The target is a cAMP receptor protein from Planctomycetota, and the sequence used here may be a single domain of it.

Target sequence: MSQNDLIAKLKRGRFFSNMDPADLEEVAKICREVEIPQRTVIFEEYDRAKEVYIILSGQVSLAICEPKQSCRQIAIVGEGELVGWSALLGRTRLSDTASTLTPVKALVFEGNELSKFCTDHPTFGFEFMRRAASALALRLSGTRLQLLEMCGSRLPLSGDQIESD

Starting binder, a 66-residue minibinder: SEEEKRRKARAFFRALIRILDDRERELQRRVADGDFEDLSDFEFDPDKMFAAIREEMIKHGLIDPN

Computed backbone of the complex, before any changes:
Amino acid sequence: MSQNDLIAKLKRGRFFSNMDPADLEEVAKICREVEIPQRTVIFEEYDRAKEVYIILSGQVSLAICEPKQSCRQIAIVGEGELVGWSALLGRTRLSDTASTLTPVKALVFEGNELSKFCTDHPTFGFEFMRRAASALALRLSGTRLQLLEMCGSRLPLSGDQIESD
Amino acid sequence: SEEEKRRKARAFFRALIRILDDRERELQRRVADGDFEDLSDFEFDPDKMFAAIREEMIKHGLIDPN
Repeated sequence: MSQNDLIAKLKRGRFFSNMDPADLEEVAKICREVEIPQRTVIFEEYDRAKEVYIILSGQVSLAICEPKQSCRQIAIVGEGELVGWSALLGRTRLSDTASTLTPVKALVFEGNELSKFCTDHPTFGFEFMRRAASALALRLSGTRLQLLEMCGSRLPLSGDQIESD
Repeated sequence: SEEEKRRKARAFFRALIRILDDRERELQRRVADGDFEDLSDFEFDPDKMFAAIREEMIKHGLIDPN
């Protein structure tokens, strides 16, 4: 894949839109695109956290698998969401199992390289972390709604629990 | 110095990532335990959190005000 094609994909995503073109050129050098077939395990609970994935298309199941029982799905994540982001900490283990529900296209970063990039480029790093936090906040809200639906009760999602400007 | 700025930026980003990671792990533990009653404790306002962090980073010269 050409560098220009990768930069174009970065610009279209929520995480890198409207960022400094020079930063985008540099971050693309530590990025690769992957295509993952459906029903494929991306990583497992307790694996070393090495890579961060930003989903471009498709759906990923996050699950916790208990002994003697099938995995319990805790979230379904899609376009514009991060998985495996604990890899940005380094020297940590994953707390869930991620597997594809559909074919998935994703951008992949080695966690140590992306963390270092954010440190070396603090304006980029701040904005990236802000966008990652926003995606996580939406995921936590979506998980609450999904769990309420599983309990046979549908309540309107209230914005009064999530303050925003 | 450049070394000091890099060290401070690293500390800021590491603290941010740990906070978010801790919240996600705790949510996952509650879901795994079947505790679905009140998950609002794990929701947060990223704009408020990052406004405070932005001000601190500007104060230390790590990012520009604009």

The site is mostly helical. Target Trp85, Leu89, Phe126, Met129, Ala133, Leu136 and Leu140 form a nonpolar surface, with strand residues Ile64, Arg72 and Ile74 toward one end and Pro122 toward the other. The binder meets it with two helices and their adjoining loops.

All structures here are computed, as is every judgment of whether a change strengthens, weakens or preserves binding; nothing is measured. Each variant is built on and compared with the best design so far, called the reference.

## Variant 1: R14I, I63A

Binder Arg14, in helix 1, hydrogen-bonds to the backbone of target Leu89, while Ile63, in the binder's tail, rests on target Pro122, Thr123 and Phe126. Substituting both is expected to reduce affinity sharply, and no reliable pose emerges. Shortening the tail's nonpolar side chain may be costly, though the two effects cannot be separated.

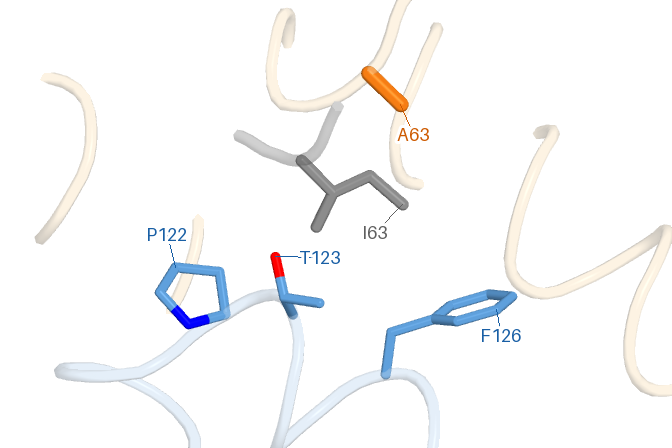
I63A overlaid on the reference pose, with the old side chain gray, the new one orange, and target Pro122, Thr123 and Phe126 blue. Throughout, dashed lines are the polar contacts of just the one model drawn; only those that persist from model to model count as bonds in the text.

## Variant 2: I17A, Q28R

In binder helix 1, Ile17 touches target Trp85, Leu88, Leu89 and Met129. Binder Gln28 lies against target Ile64 and Ile74 and hydrogen-bonds to Ser95 and Asp96. The modelled interface improves, and this variant becomes the reference. Ala17 retains only target Leu89, while Arg28 touches Ile64 and bonds to the Ser95 backbone. The smaller alanine may let the helix settle better, or the gain may come from arginine.

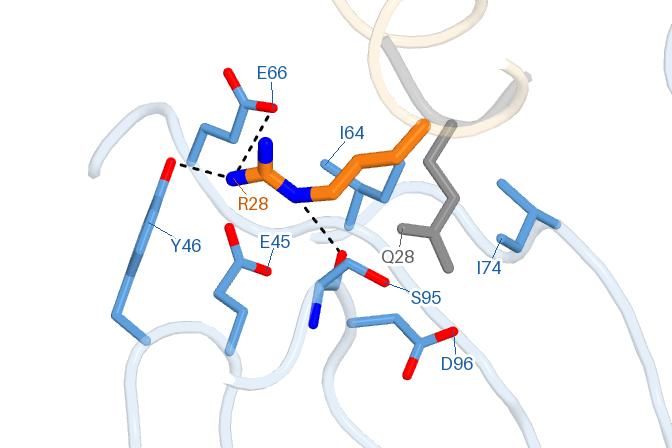
Q28R among target Glu45, Ile64, Ile74, Ser95 and Asp96.

## Variant 3: F36W, F44W

In the binder's central loop, Phe36 contacts target Leu147 and Cys151, and Phe44 covers target Ala133, Leu136, Ala137 and Leu140. The variant underperforms in silico. Trp36 moves to target Arg72 and Leu155, and Trp44 keeps only Ala137, suggesting that the larger rings fit less well.

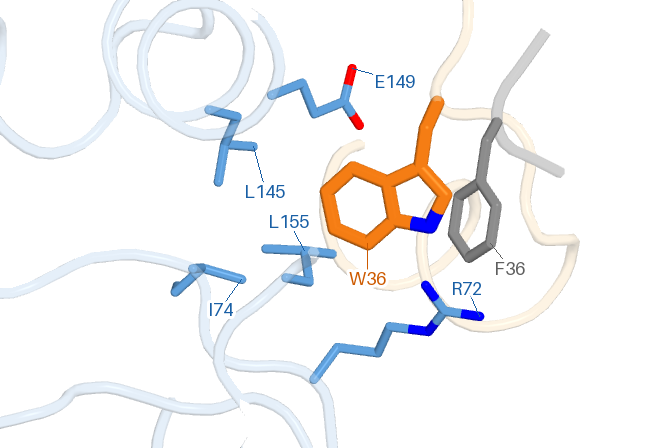
F36W near target Arg72 and Leu155, with the reference overlaid on the new pose.

## Variant 4: D21L, V31A, E43D

Binder Asp21 hydrogen-bonds to target Ser86 and touches Leu89, binder Val31 meets target Ile74 and Leu147, and binder Glu43 forms a salt bridge with target Arg144. The variant is expected to be a much stronger binder, and all three substitutions carry forward.

Leu21 nestles against target Trp85, Ser86 and Leu89, whereas Ala31 only grazes target Arg72 and Asp43 has no lasting contact. Replacing a charge with a nonpolar side chain beside tryptophan and leucine plausibly avoids the cost of stripping water from a carboxylate, although D21L is not tested alone.

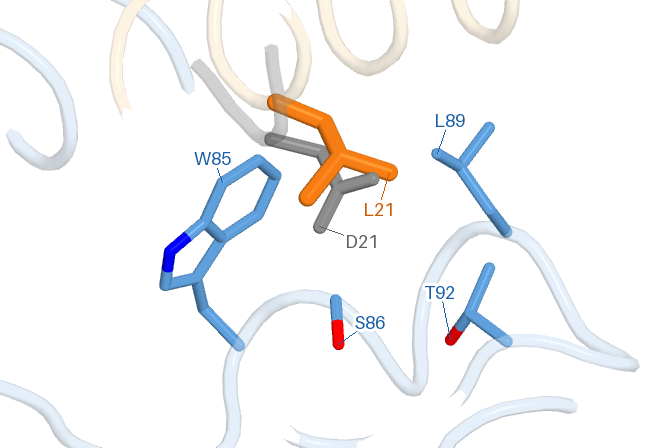
D21L beside target Trp85, Ser86, Leu89 and Thr92.

## Variant 5: A9H, R14L, L21Y

Along binder helix 1, Ala9 skims target Thr119 and Pro122, Arg14 engages target Leu89, and Leu21 sits on the target's Trp85 patch. The modelled interface deteriorates badly. In a shifted pose, His9 reaches target Phe126, Leu14 touches target Leu89 and Met129, and Tyr21 hydrogen-bonds to target Ser95. Binder Phe13 loses target Leu88, Ser115 and Cys118, so the new contacts may come at the expense of better ones.

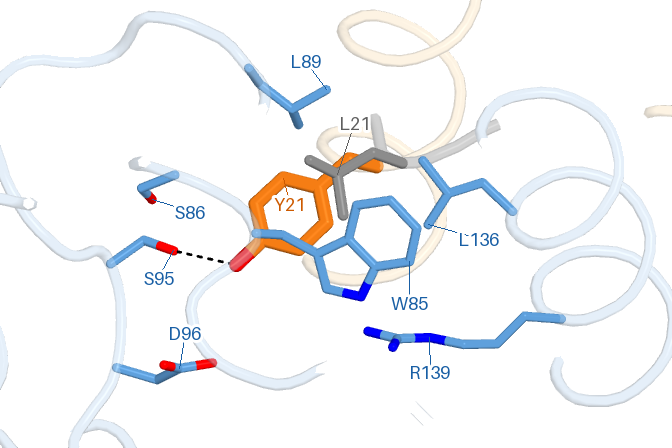
L21Y near target Trp85, Leu89, Ser95 and Leu136, with the reference overlaid on the new pose.

## Variant 6: E24W, D41Q, F44M

Binder Glu24, in helix 1, hydrogen-bonds to target Trp85. In the binder loop, Asp41 brushes target Arg144 and Phe44 covers target Leu136 and Ala137. These substitutions are expected to hurt considerably. Trp24 turns to target Ile74, Leu140 and Thr143, Gln41 has no stable partner, and Met44 meets target Ala137, Leu140 and Ser141. The added bulk may not make up for the lost Trp85 bond and loop ring.

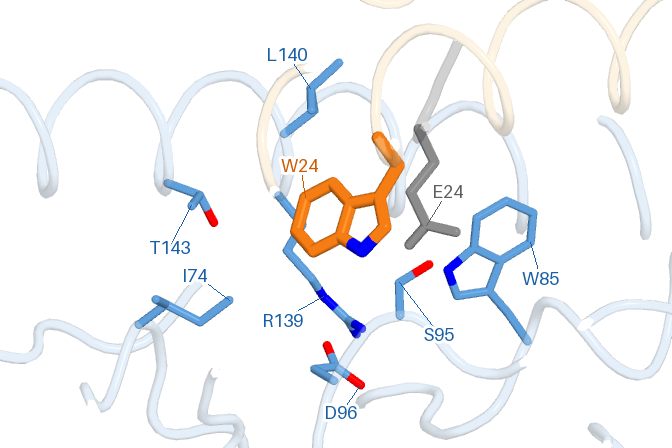
E24W among target Ile74, Trp85, Leu140 and Thr143.

## Variant 7: R10M, P46K, I63R

Binder Arg10 touches target Thr119. Pro46, in binder helix 2, meets target Arg130 and Ala133, and binder Ile63 rests on target Pro122 and Thr123. The variant is expected to be a far weaker binder. The pose shifts, with Met10 taking over part of the surface used by binder Phe13, including target Cys118, while Lys46 and Arg63 disengage. Charged side chains probably substitute poorly for these nonpolar contacts.

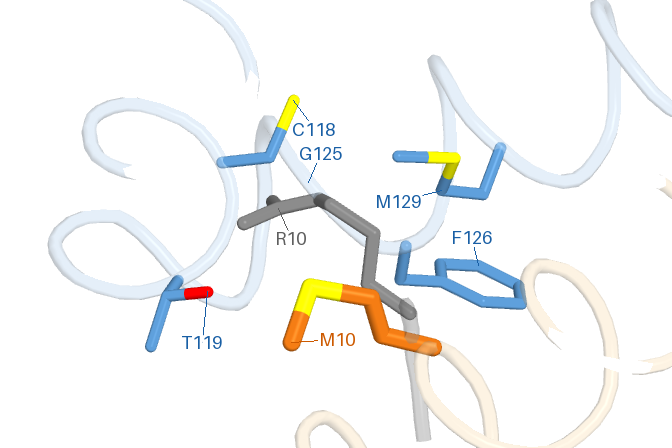
R10M near target Cys118, Thr119, Phe126 and Met129, with the reference overlaid on the new pose.

## Variant 8: F36W, R54H

Binder Phe36 contacts target Leu147, and Arg54, in binder helix 2, lies against target Phe126. The variant greatly underperforms in silico, and its placement is uncertain. Histidine may lack arginine's reach, and Trp36 again accompanies a setback, but neither is isolated.

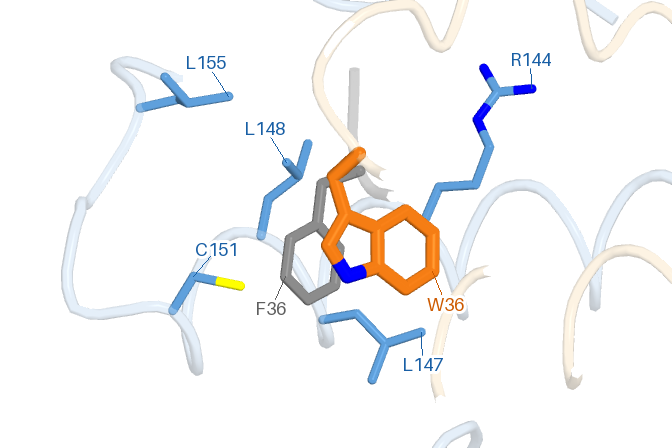
F36W near target Arg144, Leu147 and Cys151.

## Variant 9: F44S, L62Y

Binder Phe44 covers target Leu136 and Ala137, and Leu62, in the binder's tail, touches target Pro122. The pair is expected to reduce affinity greatly. The binder shifts, Ser44 makes only a backbone hydrogen bond to target Ser141, and Tyr62 finds no steady contact. Losing nonpolar packing in both loop and tail is a likely cause.

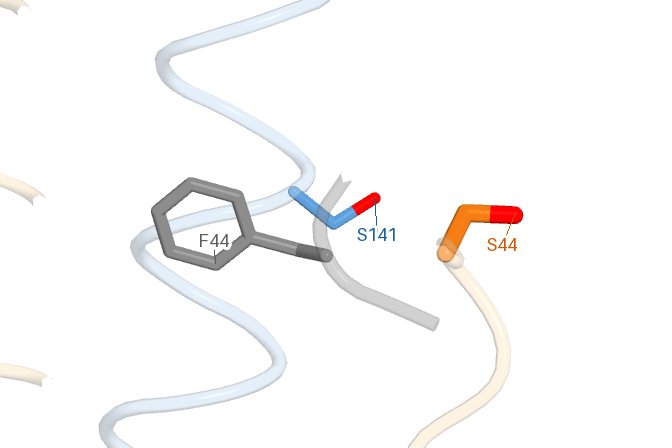
F44S beside target Ser141, with the reference overlaid on the new pose.

## Variant 10: L16A, L21W, R54Y

Binder Leu16 and Arg54 both touch target Phe126, with Leu16 also reaching target Met129. Binder Leu21 contacts target Trp85, Ser86 and Leu89. The modelled interface deteriorates severely, leaving no dependable pose. Alanine may open a gap while the larger rings crowd their neighbours.

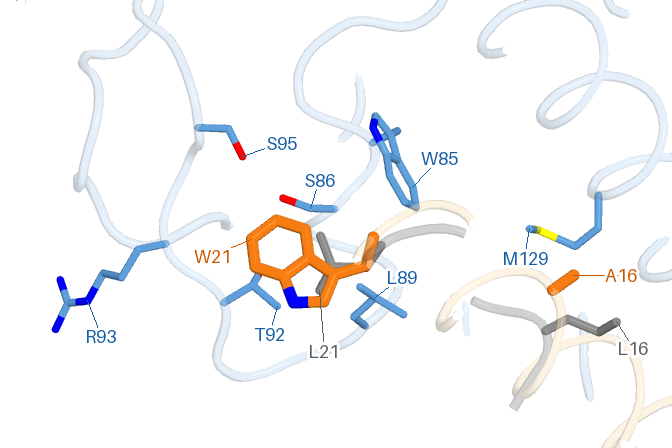
L21W and L16A with target Trp85, Ser86, Leu89 and Met129.

## Variant 11: R14Y, F42L, F44Y

Binder Arg14 engages target Leu89, binder Phe42 makes a backbone hydrogen bond to target Arg144, and binder Phe44 lies on target Leu136 and Ala137. The combination is expected to hurt greatly, and the complex cannot be modelled with confidence. One possibility is that the Tyr44 hydroxyl is poorly accommodated on a nonpolar surface.

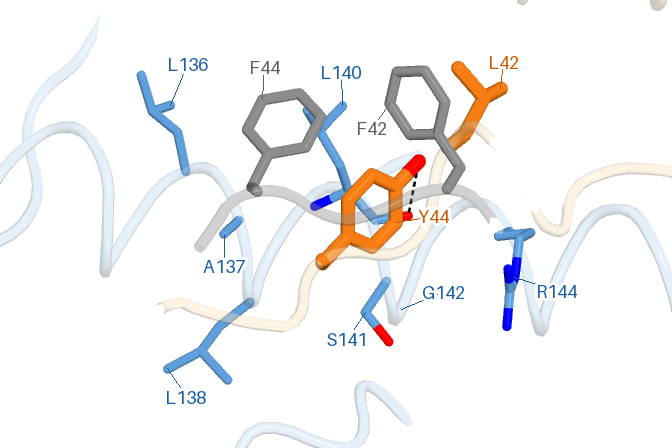
F44Y and F42L near target Leu136, Ala137, Leu140 and Arg144.

## Variant 12: A31P, F50A

Binder Ala31 grazes target Arg72, while Phe50, in binder helix 2, spans target Phe126, Met129, Arg130 and Ala133. The result is expected to be a much weaker binder, with no well-defined pose. Proline, lacking a backbone NH, may disturb helix 1, and removing the ring probably leaves a cavity.

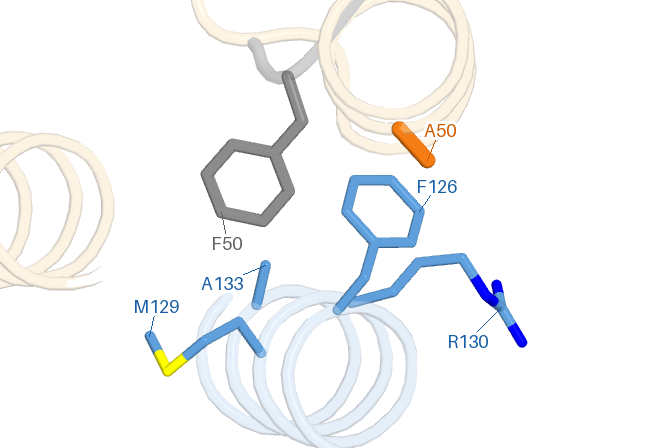
F50A overlaid on the reference pose, with target Phe126, Met129, Arg130 and Ala133.

## Variant 13: R10K, R14E

Binder Arg10 touches target Thr119, and binder Arg14 both leans on target Leu89 and bonds to its backbone. Predicted affinity is essentially unchanged, and the reference stays. Lys10 and Glu14 keep the same packing partners, but the hydrogen bond disappears. That bond and the positive charge at position 14 thus appear dispensable.

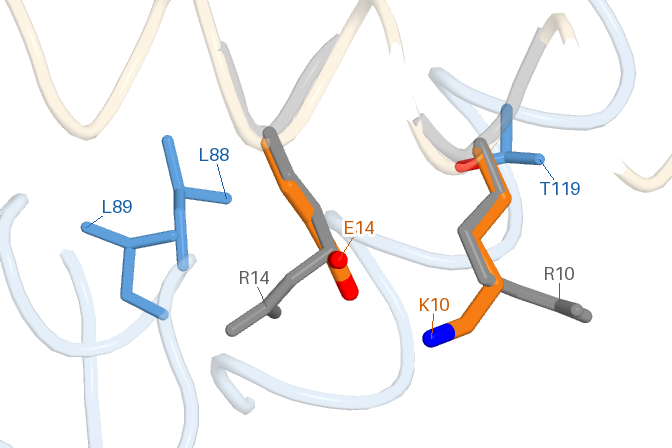
R14E and R10K beside target Leu88, Leu89 and Thr119.

## Variant 14: F13H, I63V

Binder Phe13 sits among target Leu88, Ser115, Cys118, Gly125 and Met129, and binder Ile63 rests on target Pro122 and Thr123. The variant underperforms heavily in silico and yields no trustworthy pose. Polar histidine probably suits this largely nonpolar pocket poorly, though the shorter valine may contribute.

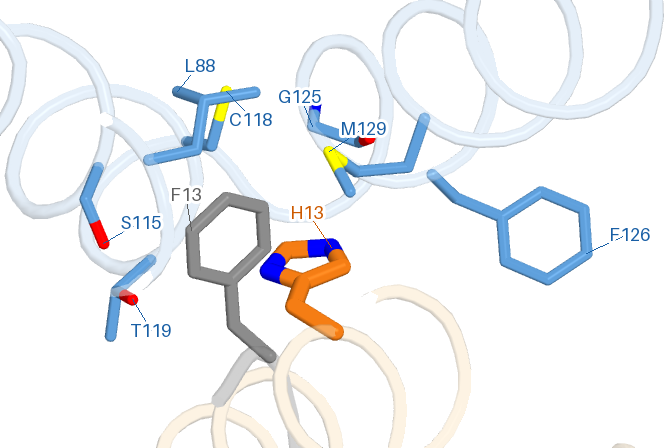
F13H among target Leu88, Ser115, Cys118, Gly125 and Met129.

## Variant 15: A31V

Ala31, late in binder helix 1, makes only glancing contact with target Arg72. Restoring valine is expected to enhance affinity, and this becomes the reference. Val31 fits against target Ile64 and Ile74 and makes a backbone hydrogen bond to Arg72, probably securing the helix on the strands. The gain in variant 4 therefore seems to come despite V31A.

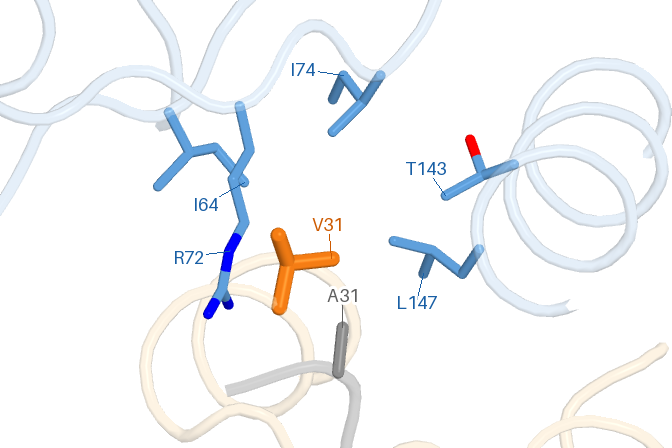
A31V beside target Ile64, Arg72 and Ile74.

## Variant 16: L21I

Binder Leu21 lies against target Trp85 and Leu89. With its isomer in place, the modelled interface deteriorates sharply. Ile21 touches target Ser86 and Leu89 but misses Trp85, and binder Ala17 loses target Met129. Shape evidently matters as well as hydrophobicity: isoleucine branches closer to the backbone, which may keep it from fitting against the tryptophan.

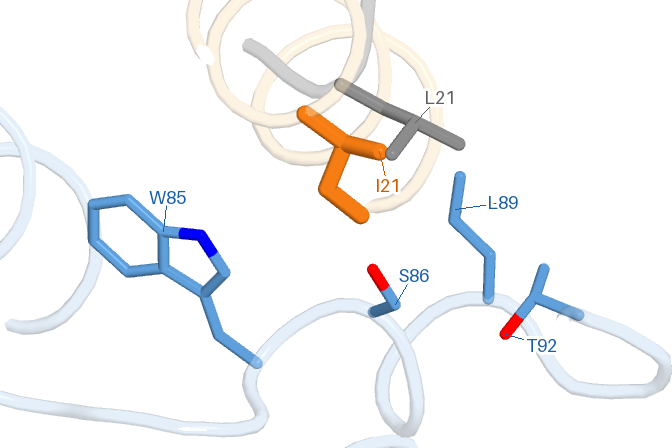
L21I beside target Trp85, Ser86 and Leu89.

## Variant 17: S40E

Ser40, in the binder loop, scarcely meets target Arg144. The variant performs comparably in silico and is not carried forward. Glu40 remains just as peripheral, suggesting that a nearby opposite charge is not enough to form a useful salt bridge.

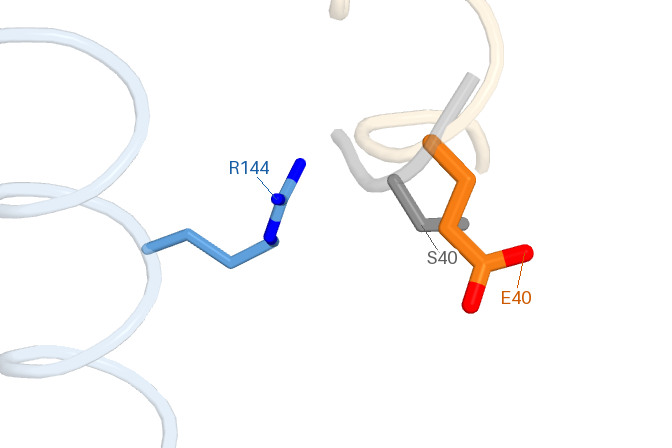
S40E near target Arg144.

## Variant 18: L27F, F50A, M57Y

Binder Leu27 contacts target Leu140, binder Phe50 spans target Phe126, Met129, Arg130 and Ala133, and binder Met57 brushes target Pro122 and Phe126. The set is expected to reduce affinity markedly. Phe27 adds target Thr143 and Tyr57 settles on target Phe126, but Ala50 retains only target Arg130. Rings added elsewhere apparently fail to replace the one removed.

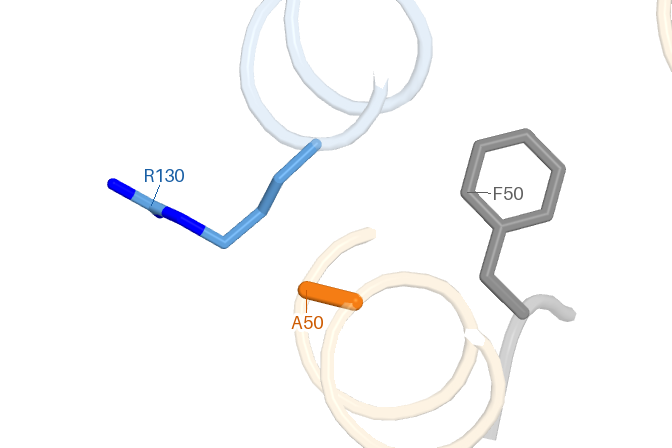
F50A beside target Arg130, with the reference overlaid on the new pose.

## Variant 19: R14Q, F50A

Binder Arg14 engages target Leu89, and binder Phe50 covers the target helix from Phe126 to Ala133. This variant is expected to be a far weaker binder and cannot be placed reliably. Since position 14 tolerates glutamate in variant 13, losing Phe50 is the likelier cause.

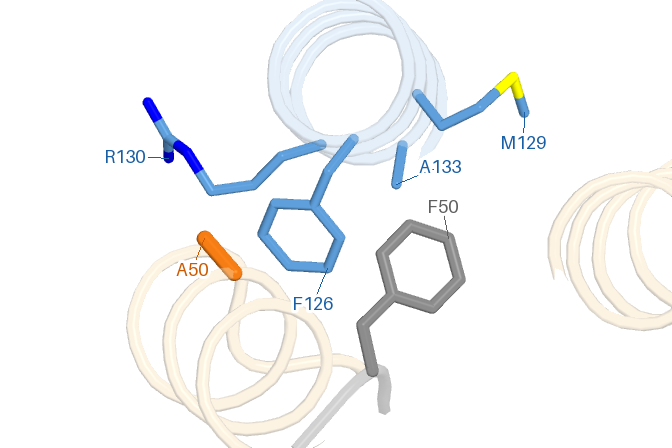
F50A overlaid on the reference pose, near target Phe126, Met129, Arg130 and Ala133.

## What the target wants

The best design overall is variant 15, which carries I17A, D21L, Q28R and E43D and is expected to be a much stronger binder than the start.

Final sequence: SEEEKRRKARAFFRALARILLDRERELRRRVADGDFEDLSDFDFDPDKMFAAIREEMIKHGLIDPN

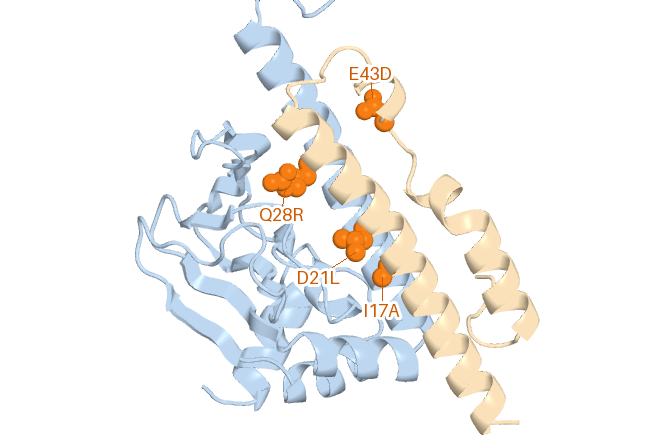
The final complex, with the target pale blue, the binder pale orange and side chains that differ from the start as orange spheres.

The predictions favor a closely fitted nonpolar face on binder helix 1. Phe13 occupies the pocket around target Cys118, while binder Leu16, Ala17 and Leu20 gather around target Met129. The clearest evidence, from single substitutions, supports leucine at binder position 21, against target Trp85 and Leu89, and valine at 31, against target Ile64 and Ile74. Polar contacts complete this face in the final model, where binder Glu24 hydrogen-bonds to target Trp85 and binder Arg28 forms a salt bridge with target Glu45.

Elsewhere, the predictions favor phenylalanine at binder positions 44 and 50, covering the target from Phe126 to Leu140, and aliphatic side chains at 62 and 63 beside target Pro122. These preferences, like those for Phe13 and Glu24, rest on combined substitutions and are less certain. Binder positions 10, 14 and 40 accept some polar replacements with no predicted gain. The models argue against shrinking the interface phenylalanines or making them polar, putting tryptophan in the central loop, and placing isoleucine or a bulky ring at position 21.